# Side-chain changes in a nanobody designed against a SIR2-like protein

The target is a SIR2-like domain-containing protein from Bacillota, or possibly one domain of it.

Target sequence: MRMTQEIWNKIINSEMLLIGIGTQLSVKEDNEKQIDEVYDTLAKLAKGRNCFVITSNTDQKLLDGRISKFLTAAPKVEGQEKQWEAYMNWLSCSLTHELTILELGEGFADPMVMRWPFEKVLSMHQKATLIRVHPMLYQVPADLNGRGIGVKENCIQFVKEIAEQLSHE

Starting nanobody (VHH), numbered sequentially along the chain: QVQLQESGGGLVQAGGSLRLSCKASGIILSVVNVTWYRQAPGKERELVALIMRNGKIKTVDSVKGRFTISRDNVQNTVYLEMNNLKPEDTAVYYCNAWIPRTFDFYWGQGTQVTVSS

Modelled complex:
């Protein structure tokens, strides 16, 4: 289990939570049940909180109604401009609040949606923490010292650990 | 290219007022988010006030009621009106422009504000 008490505390106790769903959580023929469980867990984690969820994926799984369309954005899917504007406004408002960014399974295939923007947010947001979960590409820039946490783990497994934590509420 | 120039800093006695200006070239401030930050000696840079491209304003609690951010679109300038200044407001004040769609950030060089007791 790569979930430490420090990491869990940052996820569950932040004023604002941003979840980035990366390419490793894309729906494929052989993983649909696992991905459904991931989205169910993330919806439960987000419920009742000031939480926004974005994805670089095009499978439209984030848009299936499990999470309010007013709190989701999938900028690579057509017709998402208003959701992306809502995300930008939400993120701008976060500058005066404690923010945790949970990046799940995003690599470098298209880093312009999450990977690089999340690092840029940390450069200007003194109350932000970035938790980057990836089995290989978990490294965070050194200049995020103390506010960037790389987690070397499969992101489906990491979300199962979130589900386990939520079951002990 | 994009340049932000702060001005209006200086030495003032506690209880006094200053007006900082952030004048821009190469970018239109009415279509970006503009933020004032400050950095006191030995401390991290901290947000003070924000005016969003849609005109919405946010100010941190420590300066709420004393500092007012505003924008003059004709002059392409953002202001920080600072009233009832306290020694703890002593810092270098920086203007930042943020283009949300591209996550491009531009900083000014800063202007010193010193509040004597």
């Amino acid at each position: 289990m790569r979930m430490t008490q420090e990491i869990w505390n940052k996820i569950i106790n932040s004023e604002m939570l941003l979840i980035g769903i990366g390419t490793q959580l894309s729906v494929k023929e052989d993983n649909e049940k696992q991905i459904d469980e991931v989205y169910d867990t993330l919806a439960k984690l987000a419920k009742g909180r000031n939480c926004f969820v974005i994805t670089s994926n095009t499978d439209q799984k984030l848009l299936d109604g499990r999470i309010s369309k007013f709190l989701t954005a999938a900028p690579k899917v057509e017709g998402q401009e208003k959701q992306w504007e809502a995300y930008m406004n939400w993120l701008s408002c976060s500058l005066t609040h404690e923010l945790t960014i949970l990046e799940l399974g995003e690599g470098f295939a298209d880093p312009m949606v999450m990977r690089w923007p999340f690092e840029k947010v940390l450069s200007m947001h003194q109350k932000a923490t970035l938790i980057r979960v990836h089995p290989m590409l978990y490294q965070v820039p050194a200049d995020l010292n103390g506010r960037g946490i790389g987690v070397k783990e499969n992101c489906i497994q990491f979300v199962k650990e979130i589900a386990e934590q939520l079951s002990h509420e | 290219q994009v340049q932000l120039q702060e001005s209006g800093g200086g030495l003032v006695q506690a209880g006094g007022s200053l007006r900082l200006s952030c004048k821009a070239s190469g970018i239109i401030l009415s279509v970006v988010n503009v933020t004032w930050y400050r950095q006191a000696p030995g401390k991290e840079r901290e947000l003070v006030a924000l005016i969003m491209r849609n005109g919405k304003i946010k100010t941190v609690d420590s300066v709420k009621g004393r500092f007012t951010i505003s924008r003059d679109n004709v002059q392409n300038t953002v202001y920080l009106e600072m009233n009832n200044l306290k020694p703890e407001d002593t810092a270098v004040y920086y203007c930042n422009a943020w283009i949300p769609r591209t996550f491009d950030f531009y900083w000014g060089q800063g202007t010193q504000v010193t509040v004597s007791s």

Every structure and every effect on binding described here is predicted by computation, and none is measured.

Trial 1. The binder's Trp98, in CDR3, is changed to Leu. All told, this variant is predicted to bind the target more weakly than the parent sequence, meaning the best design so far. The tryptophan lies against Leu91, Ser92 and Leu95 on a target helix, whereas with leucine the complex cannot be modelled with confidence. The broad indole ring may be needed to seat this version of the binder, though without a reliable structure that is only an inference. Trp98 is kept.

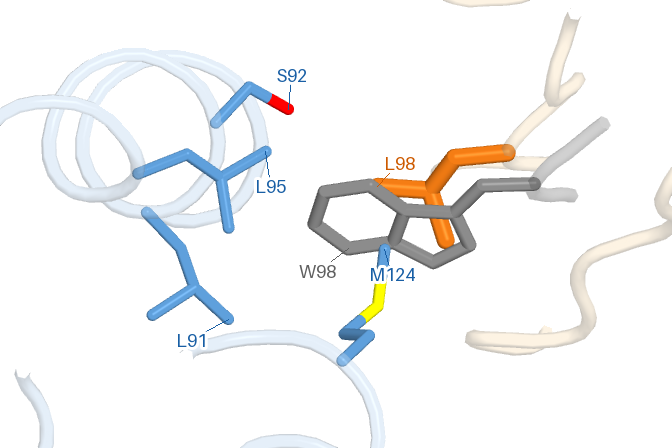
Trp98 to Leu near target Leu91, Ser92, Leu95 and Met124, with the old side chain gray, the new one orange and the target's residues blue. Here and below, any dashes link polar atoms that lie close in one sampled model; some don't hold up in repeat predictions, and the text doesn't count them.

Trial 2. Asn33 in CDR1 is changed to Leu, and Met52 in CDR2 to Tyr. In this variant, the predicted bond with the target is about as strong as in the parent sequence. Asn33 forms a hydrogen bond to target Ser92, which the nonpolar leucine cannot do, and the new side chain only grazes Ser92 and Leu95. Tyr52 retains the methionine's contact with target Ser92 and Cys93 but not with Asn89. Nearby, the binder's Leu50 gains contact with target Leu95, while its Lys58 leaves Cys93. Gains and losses may roughly cancel, and neither change is carried forward.

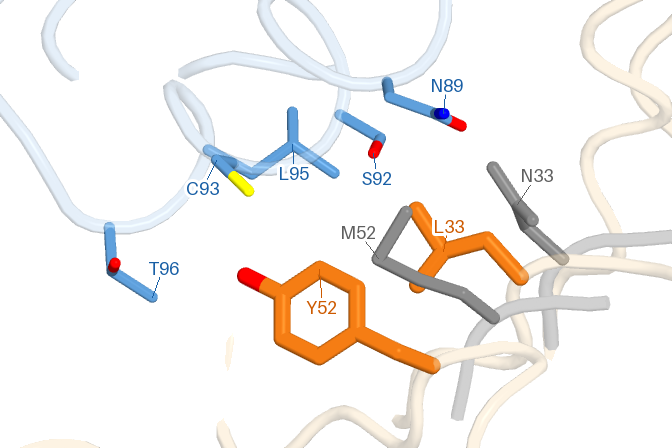
Asn33 to Leu and Met52 to Tyr, with target Asn89, Ser92, Cys93, Leu95 and Thr96.

Trial 3. Asn33 is changed to Gln. The Gln33 variant of this binder is predicted to differ little from the parent sequence in binding. Glutamine carries the same amide on a chain one carbon longer, and it preserves the hydrogen bond to target Ser92. The binder's Leu50 again meets target Leu95, with no evident benefit. The site seems to accommodate the extra length without rewarding it, and Asn33 stays.

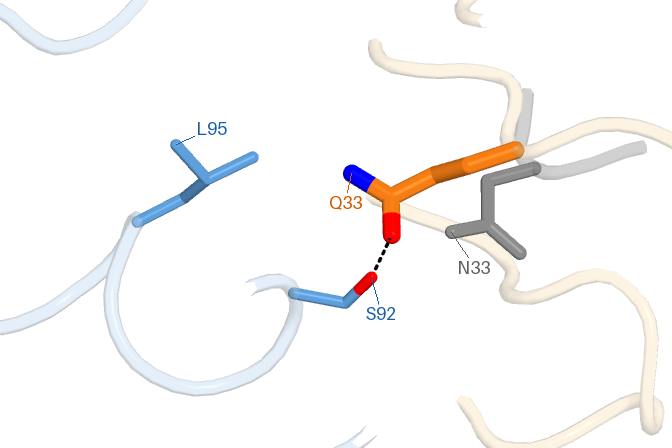
Asn33 to Gln, with target Ser92 and Leu95.

Trial 4. In CDR3, Pro100 is changed to Arg and Phe103 to Gln. When these changes are applied, contact with the target is expected to weaken greatly. In the parent sequence, Pro100 rests on target Met88, while Phe103 covers Met88, Leu91 and Pro117 and makes a backbone hydrogen bond to Lys120. The variant yields no dependable model of the complex. Flexible polar side chains are probably a poor match for this largely hydrophobic patch, but the loss cannot be assigned to either change alone. Both are discarded.

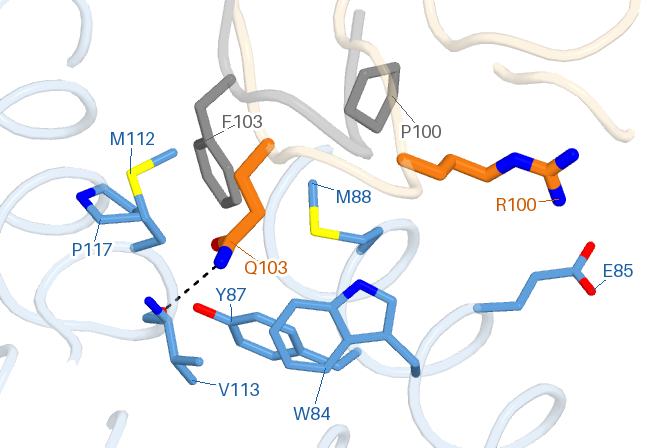
Pro100 to Arg and Phe103 to Gln, with target residues including Trp84, Glu85, Met88 and Pro117.

Trial 5. Asn33 is changed to Thr, and Met52 to Ile. All told, the variant is predicted to bind the target more strongly. Thr33 keeps the hydrogen bond to target Ser92 and also fits closely against that residue. Ile52 touches target Asn89 and Ser92, giving up the methionine's contact with Cys93. Elsewhere on the binder, Leu50 meets target Leu95, Phe103 settles against Lys120, and the backbone hydrogen bond to Lys120 passes from Phe103 to Thr102. Framework residue Tyr37 loses its hydrogen bond to the backbone of target Met124. Both new side chains branch at the beta carbon, which limits their motion and may give a better-defined fit against the helix. The pair enters the parent sequence, with the credit shared.

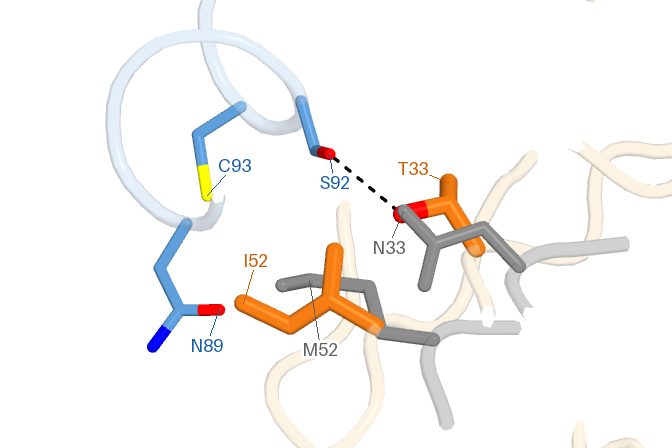
Asn33 to Thr and Met52 to Ile, with target Asn89, Ser92 and Cys93.

Trial 6. Ile52 is changed to Leu. In the Leu52 variant, the predicted bond with the target is far weaker than in the parent sequence. Isoleucine sits against target Asn89 and Ser92, whereas leucine makes only glancing contact with these and with Cys93. The two side chains are isomers of similar hydrophobicity, so shape is the likely cause: moving the branch one carbon outward appears to spoil the fit. Ile52 is retained.

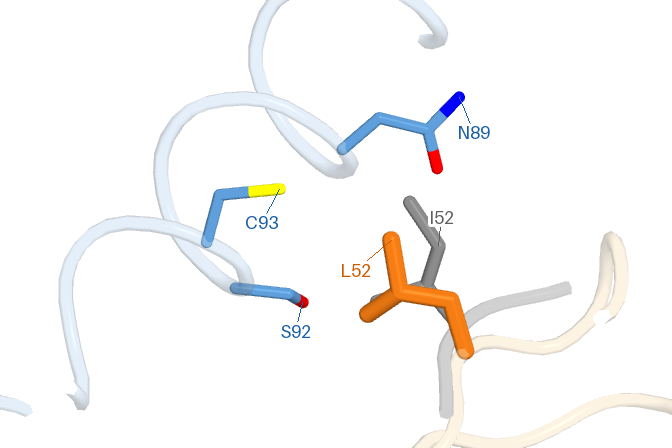
Ile52 to Leu, with target Asn89, Ser92 and Cys93.

Trial 7. Lys56, in CDR2, is changed to Arg. The Arg56 variant is computed to bind about as well as the parent sequence. Either side chain leans on target Cys93, and both are long and positively charged. The guanidinium group finds no new partner, which may be why the exchange matters so little. Lys56 remains.

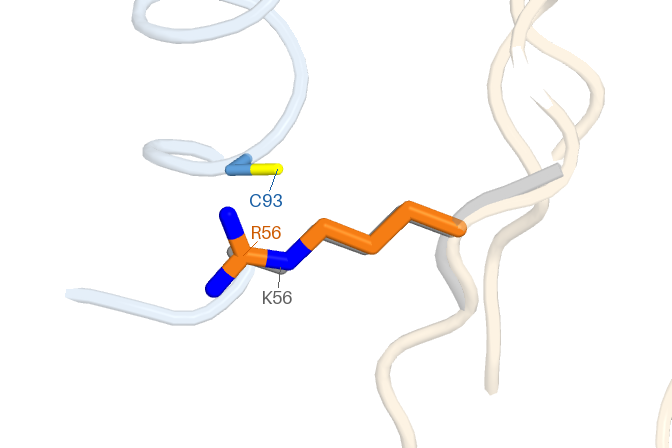
Lys56 to Arg, with target Cys93.

Trial 8. Ile52 is changed to Val, and Phe105 in CDR3 to Asn. With these changes applied, binding to the target is predicted to weaken. Valine keeps the beta branch but is a carbon shorter, and it holds the contact with target Ser92 while losing Asn89. Phe105 lies against target Met124, which the small polar asparagine scarcely reaches. Each change removes nonpolar surface from the interface, so either or both could be responsible. The parent sequence stands.

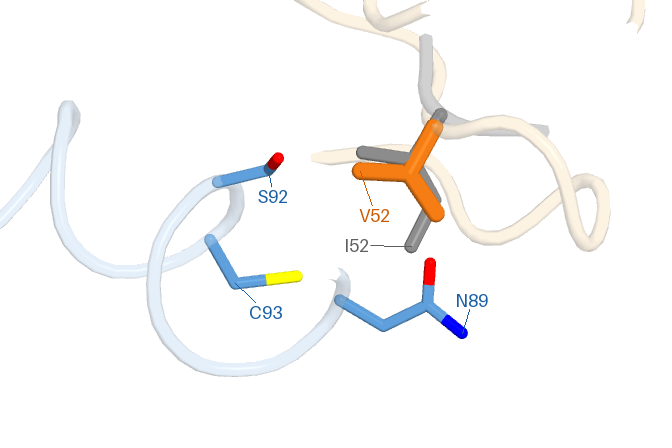
Ile52 to Val, with target Asn89, Ser92 and Cys93.

Trial 9. Arg53 in CDR2 is changed to Phe, and Asn96 in CDR3 to Ile. All told, this variant is expected to bind the target more weakly. Arg53 forms a salt bridge with target Glu85. Phenylalanine spreads over Glu85, Met88 and Asn89 but offers the carboxylate no polar partner. The binder's Asn96 only brushes target Met124, and Ile96 has no consistent contact with the target. Among the other binder residues, Tyr37 regains its hydrogen bond to Met124, Asn54 forms one to Asn89, and Ile52 shifts from Asn89 to Cys93. These additions do not compensate, perhaps because covering an acid with an aromatic ring is costly, although Ile96 may also contribute. Neither change is kept.

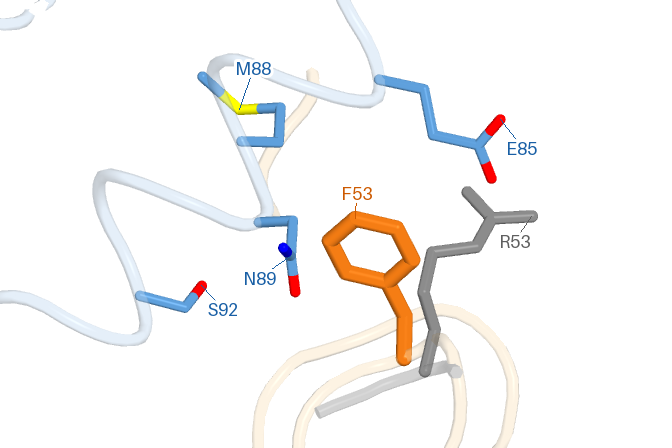
Arg53 to Phe, with target Glu85, Met88, Asn89 and Ser92.

Trial 10. Arg53 is changed to Thr, and Pro100 to His. In this variant, the modelled bond with the target is far stronger than in the parent sequence. Thr53 replaces the salt bridge with hydrogen bonds to target Glu85 and Asn89. His100 preserves the proline's contact with target Met88 and adds a hydrogen bond to Glu85 and a backbone hydrogen bond to Trp84. The binder's Tyr37 recovers its bond to the Met124 backbone, Ile52 reaches Cys93 and Trp98 reaches Met88, while Thr102 loses its bond to Lys120. CDR2 and CDR3 now converge on target Glu85, and this polar network plausibly outweighs the lost ion pair. Both changes join the parent sequence.

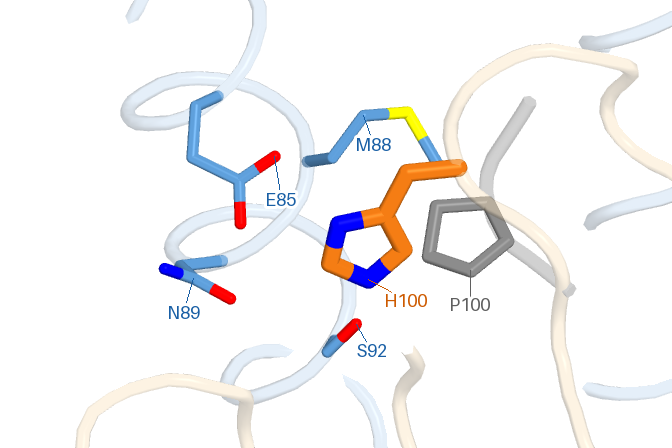
Pro100 to His, with target Glu85, Met88, Asn89 and Ser92.

Trial 11. Thr33 is changed back to Asn, and Phe105 to Glu. The resulting variant is predicted to be a much weaker binder than the parent sequence. Thr33 bonds to and rests against target Ser92, and Phe105 lies on Lys120 and Met124, but no trustworthy arrangement of the complex emerges once they are replaced. Asn33 is compatible with a bound model in the starting design, so suspicion falls more on the charge placed beside the nonpolar Met124. The trial does not separate the changes, and both are dropped.

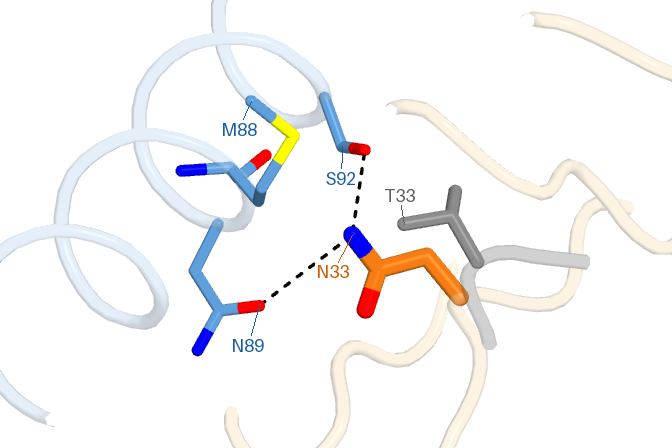
Thr33 to Asn, with target Met88, Asn89 and Ser92.

Trial 12. Leu50, in CDR2, is changed to Val. When this change is applied, the predicted hold on the target weakens. Leucine nestles against target Ser92 and Leu95, while the shorter valine only skims these residues and Thr96. The binder's Ile52 also loses target Cys93. A new backbone hydrogen bond between the binder's Leu47 and target Gln126, and contact between its Lys58 and Thr96, do not make up the difference. Position 50 seems to need the reach of leucine, which is kept.

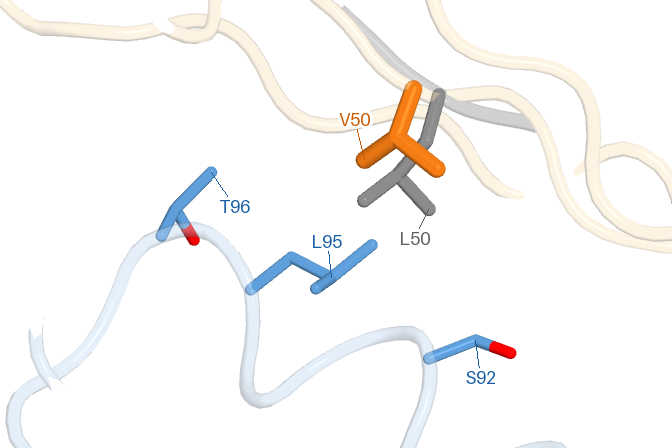
Leu50 to Val, with target Ser92, Leu95 and Thr96.

Trial 13. Ile52 is changed to Met and His100 to Pro, restoring the starting residues. All told, the variant is computed to bind far more weakly than the parent sequence. Met52 adds target Ser92 to the isoleucine's contacts with Asn89 and Cys93. Pro100 still touches target Met88, but it has neither a polar side chain nor a backbone NH, and the hydrogen bonds to Glu85 and Trp84 disappear. The binder's Thr53 also lets go of Glu85, Tyr37 no longer lies against Met124, and Leu47 leaves Thr96. In exchange, Trp98 touches Met124 and Thr102 bonds to Lys120 again. The loss of the network around Glu85 is a likely cause, though Met52 may share in the effect. Ile52 and His100 stay.

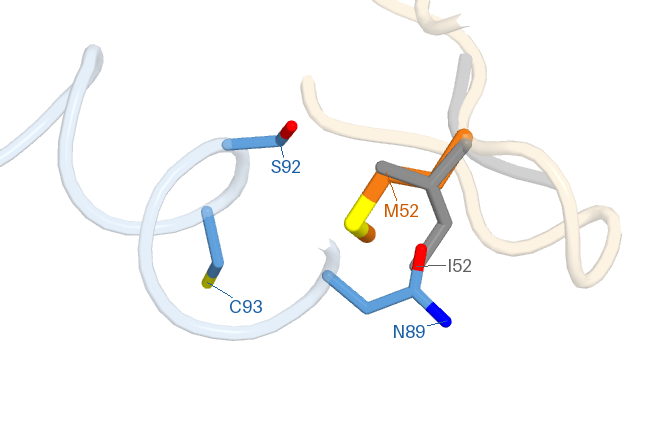
Ile52 to Met, with target Asn89, Ser92 and Cys93.

Trial 14. Trp98 is changed to Leu, this time in a binder carrying Thr33, Ile52, Thr53 and His100. In the Leu98 variant, the predicted bond with the target is stronger than in the parent sequence. Tryptophan spans target Met88, Leu91, Ser92 and Leu95, and leucine keeps only Met88, so the contacts do not explain the gain. One possibility is that a binder now anchored at Glu85 no longer depends on the indole and settles more easily around a smaller residue. The contrast with trial 1 shows that the value of a change can depend on the rest of the sequence. Leu98 is carried forward.

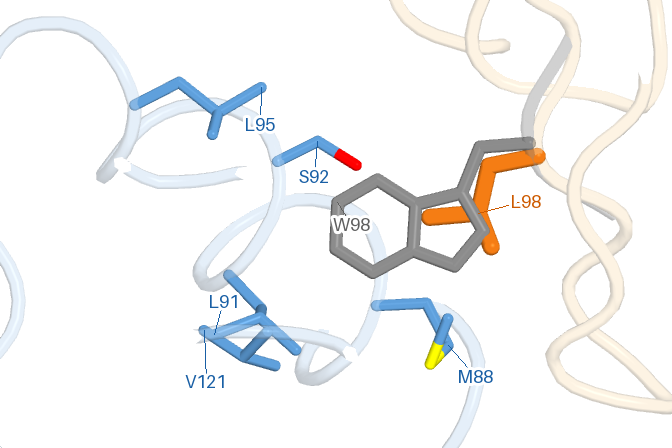
Trp98 to Leu, with target Met88, Leu91, Ser92, Leu95 and Val121.

Trial 15. In CDR2, Thr53 is changed to Ala and Lys58 to Glu. This variant is expected to be a far weaker binder than the parent sequence. Alanine lacks the hydroxyl that bonds to target Glu85 and Asn89, and it makes only faint contact with Glu85. Lys58 lies along target Cys93 and hydrogen-bonds to His97 in the adjoining loop, whereas Glu58 rests on and bonds to Thr96 instead. The binder's Leu50 also loses target Ser92. The missing hydroxyl and the reversed charge are both plausible causes, and neither change is adopted.

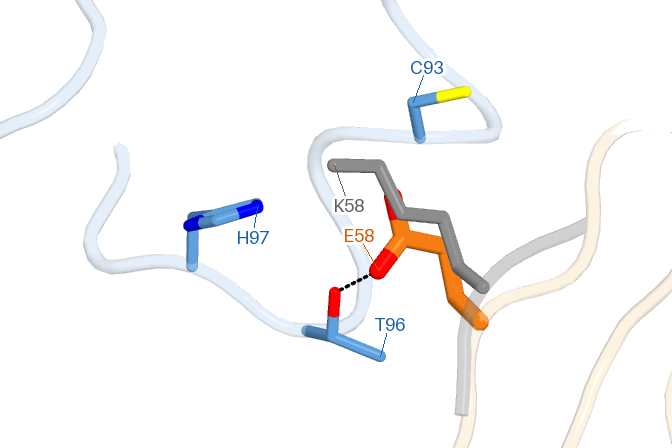
Lys58 to Glu, with target Cys93, Thr96 and His97.

The best design overall is that of trial 14, which differs from the start by Asn33 to Thr, Met52 to Ile, Arg53 to Thr, Trp98 to Leu and Pro100 to His. It is predicted to bind far more strongly than the starting nanobody, and its interface is modelled with confidence.

Final sequence: QVQLQESGGGLVQAGGSLRLSCKASGIILSVVTVTWYRQAPGKERELVALIITNGKIKTVDSVKGRFTISRDNVQNTVYLEMNNLKPEDTAVYYCNALIHRTFDFYWGQGTQVTVSS

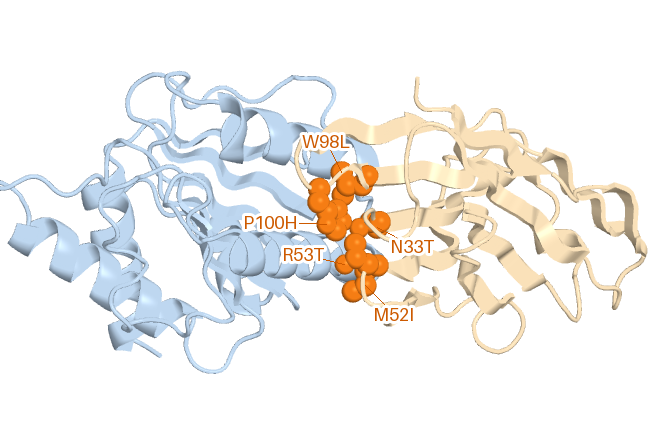
The whole final complex, with the target pale blue, the binder pale orange and the side chains that differ from the start as orange spheres.

The predictions favor a binder that follows the target's helical surface from Trp84 to Thr96 with a combination of hydrogen bonds and closely fitted side chains. At target Glu85 and Asn89, they favor polar partners, supplied together by the binder's Thr53 and His100. Around target Ser92, Cys93 and Leu95, they favor the compact Thr33, the particular branching of Ile52 and the length of Leu50. Lys or Arg serves at binder position 56, and Lys58 links to target His97.

The adjoining surface, formed by target Met88, Leu91, Pro117, Lys120, Val121 and Met124, appears to suit the aromatic rings of the binder's Phe103 and Phe105. Framework residues Tyr37, Arg45, Leu47 and Trp107 complete the interface. Leu is favored at binder position 98 in the final setting, but Trp in the starting one.

The changes to avoid on single-change evidence are Leu at binder position 52 and Val at 50. Paired changes also argue, less directly, against polar or charged replacements for Phe103 and Phe105, an acid at 58, and residues at 53 or 100 that cannot hydrogen-bond to target Glu85.